The target is a Gcp-like domain-containing protein from Candidatus Magasanikbacteria.

Target sequence: MYIAIDTGENERIVFRFFSGKDWQRFEYPYQNEDALLVGLNELLKQHQAKLADITGLAVRVGKGRFTATRVAITMANTLAFALRIPVISYTESSPANLEKRLSETPSGQYAQAEYSAPASIGKK

Starting minibinder: MSPVEEARKLAEEAKDPDIETVRKFKKILKELSSKDDDEFMEVLRIFIDLIEKNPNGFKERLEYLKQ

All structures and binding effects here come from computational prediction, not laboratory tests.

Before R45Q+F47N goes on an order sheet, is it expected to hurt binding relative to the template (the best design so far)?

Prediction: Yes, badly. In binder helix 3, R45 rests against target L37 and F47 against target T78. The variant has no reliable pose, perhaps because smaller polar side chains cover these residues poorly.

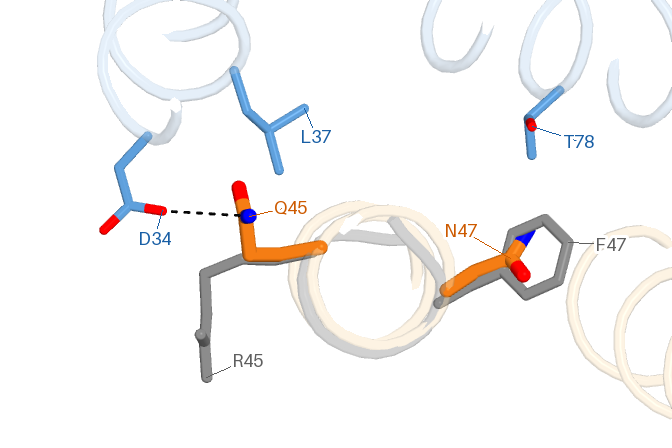
R45Q+F47N near target D34, L37 and T78, with old side chains gray, new ones orange and target residues blue. Throughout, dashed lines are the polar contacts of just the one model drawn; the text follows the consensus of the predictions, so the two can differ.

Does E52Y+K66A weaken modelled binding?

Prediction: Yes, it does. Binder E52, in helix 3, touches target V71 and forms a salt bridge with target R70, which uncharged tyrosine cannot reproduce. Alanine also shortens loop residue K66, which meets target Y110. No dependable pose emerges.

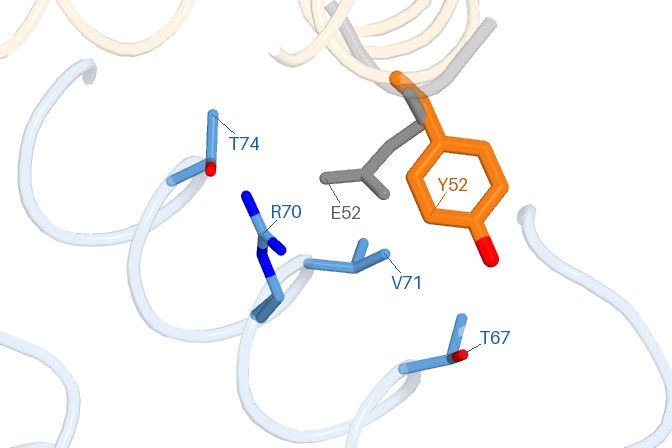
E52Y near target R70, V71 and T74.

Would one expect D37E+F58L to bind less well than the template?

Prediction: Yes, weaker binding is expected. Binder D37, in helix 3, hydrogen-bonds to the backbone of target L51, while F58, in helix 4, lies against target R70. Both edits preserve chemical character, so shape may matter, but the pose is too uncertain to tell.

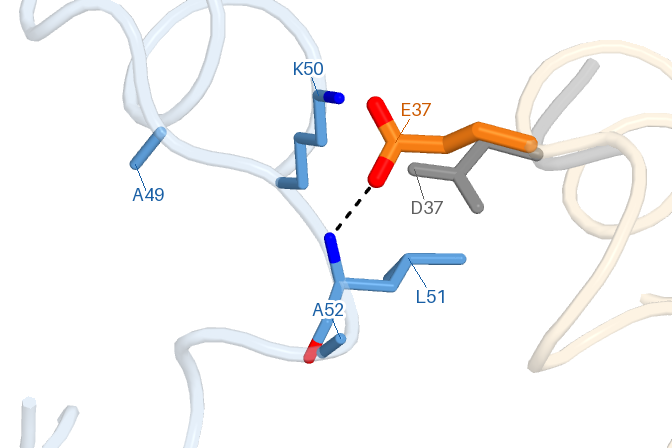
D37E near target K50, L51 and A52.

Will the target be held less tightly in the model after K30R+M41F?

Prediction: No, far more tightly. Binder F41 keeps methionine's contacts with target L37, N41 and L51 and adds L40 and L44, suggesting that the ring fills this hydrophobic patch better. In helix 2, R30 shares lysine's proximity to positively charged target R84, but now touches it and target F81, hydrogen-bonding to the latter's backbone. Either edit could drive the gain, and both enter the template.

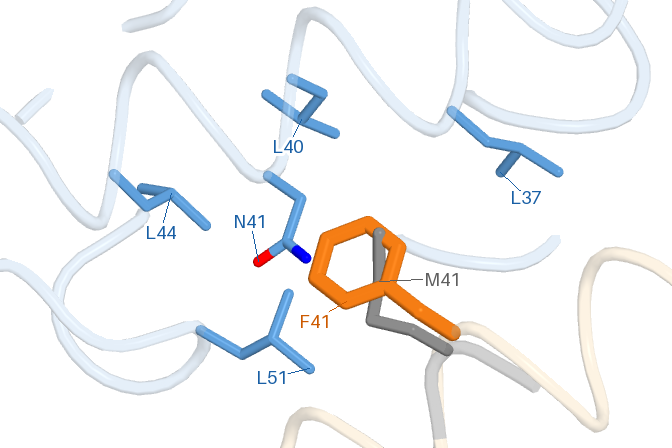
M41F among target L37, L40, N41, L44 and L51.

What is the predicted effect of R30W+D37W on binding?

Prediction: Strongly negative. Binder R30 and D37 hydrogen-bond to the target backbone at F81 and L51, respectively. Bulky tryptophans probably cannot preserve that arrangement, and no credible pose is found.

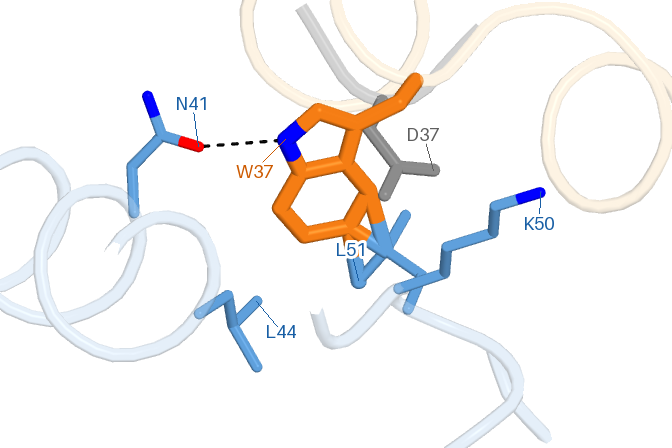
D37W near target N41, L44, K50 and L51.

Relative to the template, is K26M+K59E a tighter or looser predicted binder?

Prediction: Tighter. In binder helix 2, M26 retains lysine's contact with target F81 and adds T78, plausibly suiting an uncharged chain. In helix 4, K59 only grazes target P118, whereas E59 hydrogen-bonds to target N77 and meets Y110. The pose shifts, bringing binder I51, E52 and F58 against target T74. Both edits join the template, their contributions unseparated.

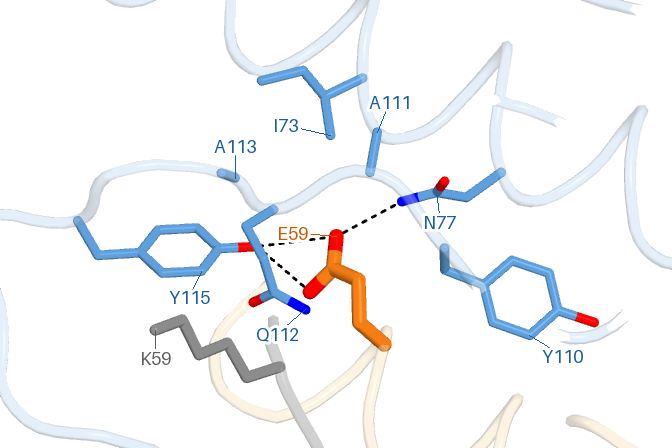
K59E near target N77 and Y110, with the old binder overlaid on the new pose.

Before ordering E52R+G57A, should one expect binding to suffer?

Prediction: Yes, severely. Binder R52 touches target E33 and V71 but gives up the salt bridge to target R70 and the hydrogen bond to T74. Reversing the charge beside R70 is a likely cause, since binder loop position 57 makes no lasting contact either way.

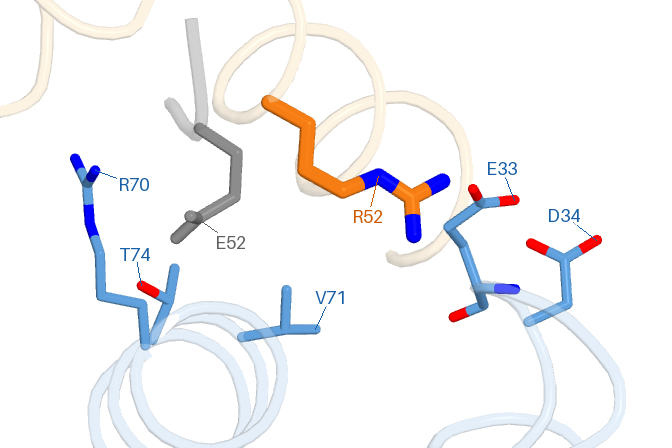
E52R near target E33, R70, V71 and T74.

Does F58L+R61N weaken computed binding?

Prediction: Yes, it does. As the pose shifts, binder position 58 trades target T74 for R70 and I73. N61 brushes target T74 and T78, where arginine has no steady contact. Binder E59 and L62 lose their interactions with target N77, which may explain the decline.

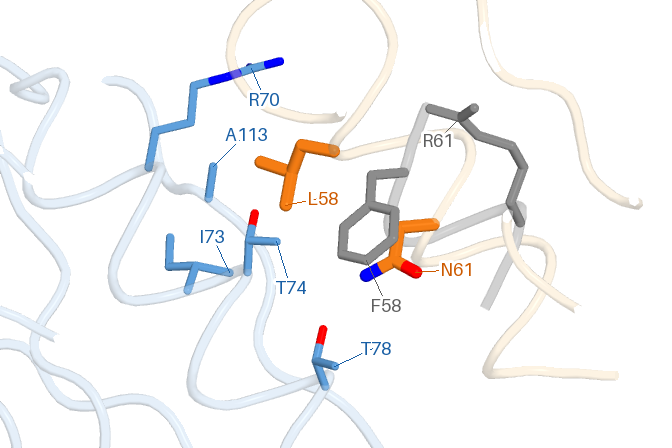
F58L+R61N near target R70, I73, T74 and T78, with the old binder overlaid on the new pose.

Would one expect S33V+L62A to bind less well than the template?

Prediction: Yes, much less well. In binder helix 2, V33 settles against target L83, which serine only skims. In helix 4, alanine loses L62's contacts with target N77, F81 and Y110. The binder shifts, and its hydrogen bonds to target T74 and N77 disappear, possibly outweighing the new contact.

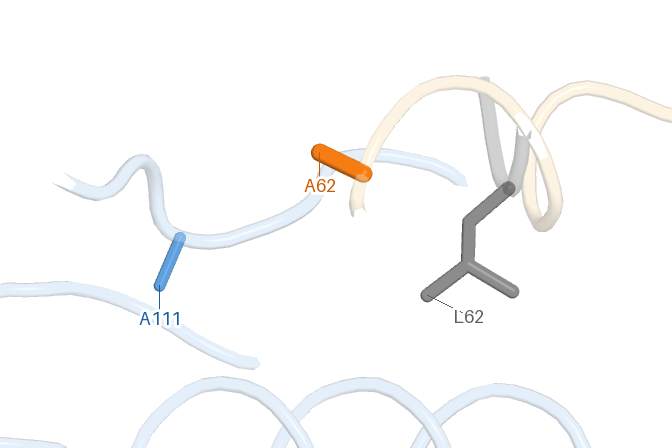
L62A near target A111, with the old binder overlaid on the new pose.

Will the modelled grip on the target loosen after M26Y+F40L?

Prediction: Yes, greatly. Binder Y26 keeps methionine's partners, target T78 and F81. In helix 3, F40 spans target L51, L79 and A82, while leucine reaches only L51, suggesting an underfilled hydrophobic patch. Salt bridges to target D34 and K45 also break as the pose shifts.

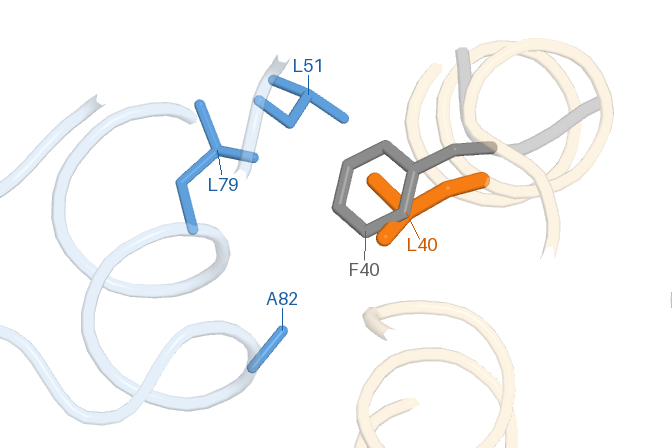
F40L near target L51, L79 and A82.

What is the expected effect of D38E+E39A on binding?

Prediction: Neutral. In binder helix 3, E38 preserves aspartate's salt bridge with target K45 and adds a hydrogen bond to target N41, while binder F41 loses target L37. Position 39 has no steady target contact before or after. The template is unchanged.

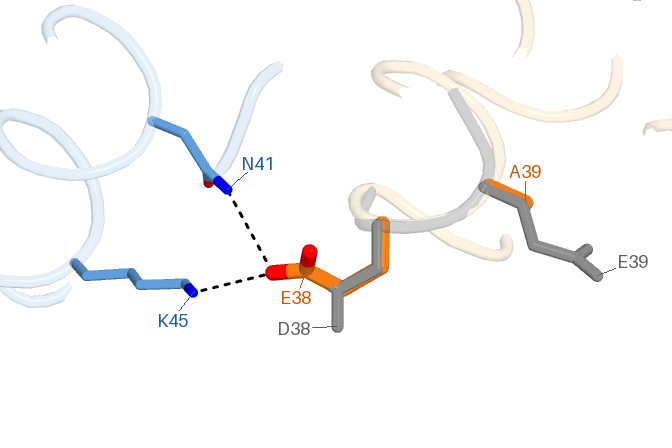
D38E+E39A near target N41 and K45.

Against the template, is R45F+L62R predicted to bind more tightly or more loosely?

Prediction: Far more loosely. Binder F45 touches target D34 and L37 but cannot form arginine's salt bridge with D34. Charged R62 abandons leucine's place against target N77, F81 and Y110. Either loss could contribute.

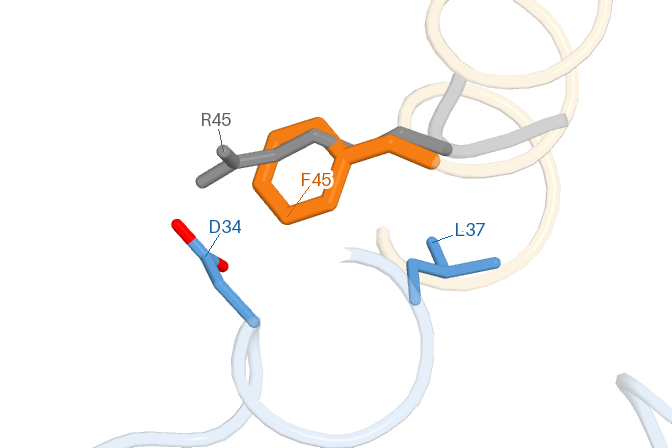
R45F near target D34 and L37.

Before D18Q+F40L is ordered, does the model suggest it hurts binding?

Prediction: Yes, heavily, and no trustworthy pose remains. Binder loop residue D18 has no steady target contact, so suspicion falls again on shrinking F40 against target L51, L79 and A82, although an indirect effect of D18Q remains possible.

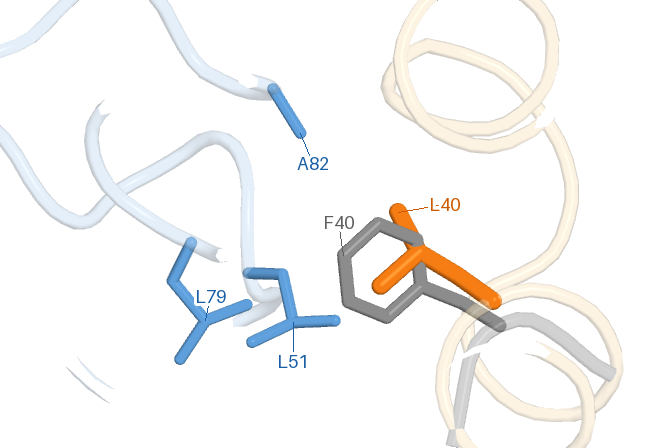
F40L beside target L51, L79 and A82.

Does F40E+L62F weaken predicted binding?

Prediction: Yes, sharply. Glutamate puts a charge where binder F40 meets nonpolar target side chains, and phenylalanine may fit L62's site by target F81 and Y110 poorly. Without a reliable pose, both explanations are tentative.

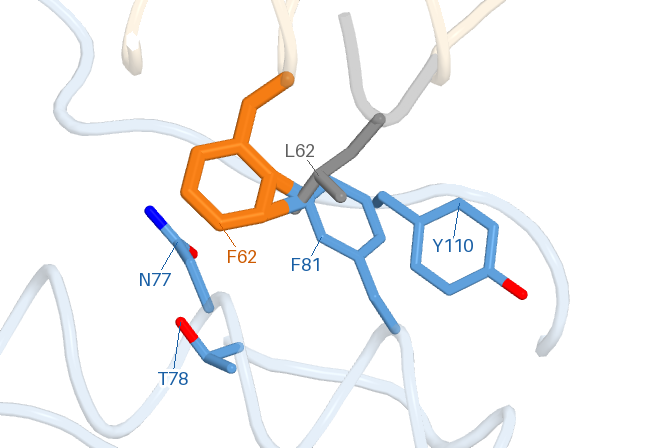
L62F near target N77, T78, F81 and Y110.

Would one expect F41Y+E52D to bind less well than the template?

Prediction: Yes, far less well. Binder Y41 keeps target N41 and L51 but loses L37, L40 and L44, perhaps because its hydroxyl is unwelcome among leucines. The shorter D52 retains the salt bridge to target R70 but loses V71 and the hydrogen bond to T74.

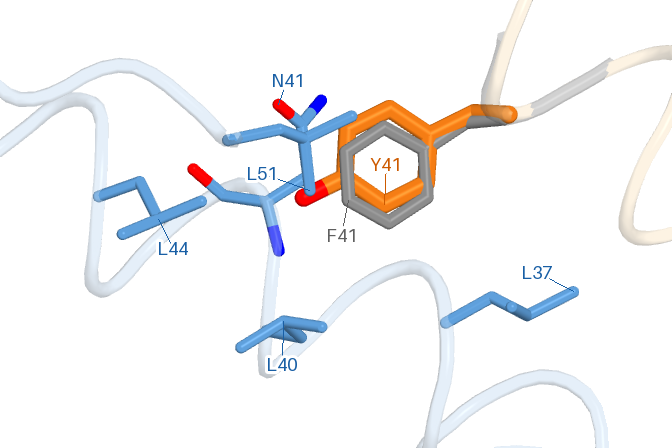
F41Y among target L37, L40, N41, L44 and L51.

Will the target be bound less tightly in the model after L62F+E63D?

Prediction: Yes, much less tightly. Binder F62 meets target T74 instead of N77, F81 and Y110, and neighboring D63 loses glutamate's contact with Y110. Hydrogen bonds to target T74 and N77 also vanish, suggesting that helix 4 sits less well.

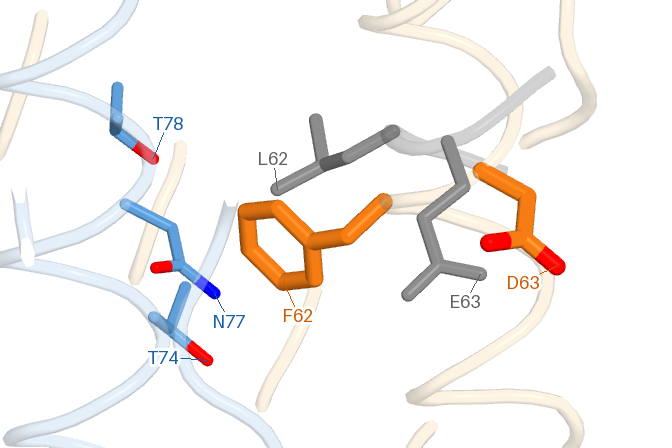
L62F+E63D near target T74, N77 and T78, with the old binder overlaid on the new pose.

What is the computed effect of R61H+L62A on binding?

Prediction: Neutral. Binder A62 again loses leucine's contacts, and the shifted pose gives up salt bridges to target D34 and R70. However, H61 touches target T74 and hydrogen-bonds to T78, unlike the disengaged arginine. This may compensate, so L62 appears dispensable in some settings. The template stands.

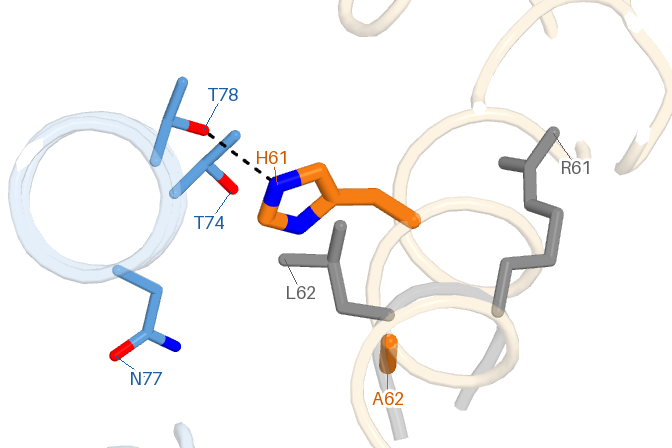
R61H+L62A near target T74, N77 and T78, with the old binder overlaid on the new pose.

The best design carries K26M+K30R+M41F+K59E and is predicted to bind far better than the start, with a confidently modelled interface.

Final sequence: MSPVEEARKLAEEAKDPDIETVRKFMKILRELSSKDDDEFFEVLRIFIDLIEKNPNGFEERLEYLKQ

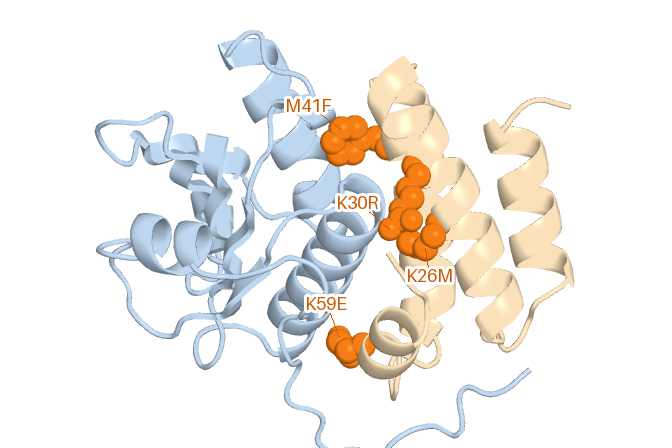
The final complex, with the target pale blue, the binder pale orange and side chains changed from the start as orange spheres.

The predictions favor a hydrophobic center on binder helix 3: phenylalanines at 40 and 41 over the target's leucine-rich patch around L37, L51 and L79, supported by binder L44, F47 and I48, though L44 and I48 are never varied. Around target F81, they favor binder M26, backbone-bonding R30 and leucine at 62.

At the edges, they favor matched polar partners: binder D37 for the target L51 backbone, an acid at 38 for target K45, R45 for target D34, E52 for target R70 and T74, and E59 for target N77.

They disfavor shrinking or charging binder position 40, adding a hydroxyl at 41, shortening E52 or removing its negative charge, tryptophans at 30 and 37, leucine at 58, and phenylalanine or arginine at 62. Because every variant pairs edits, these single-position preferences remain inferences.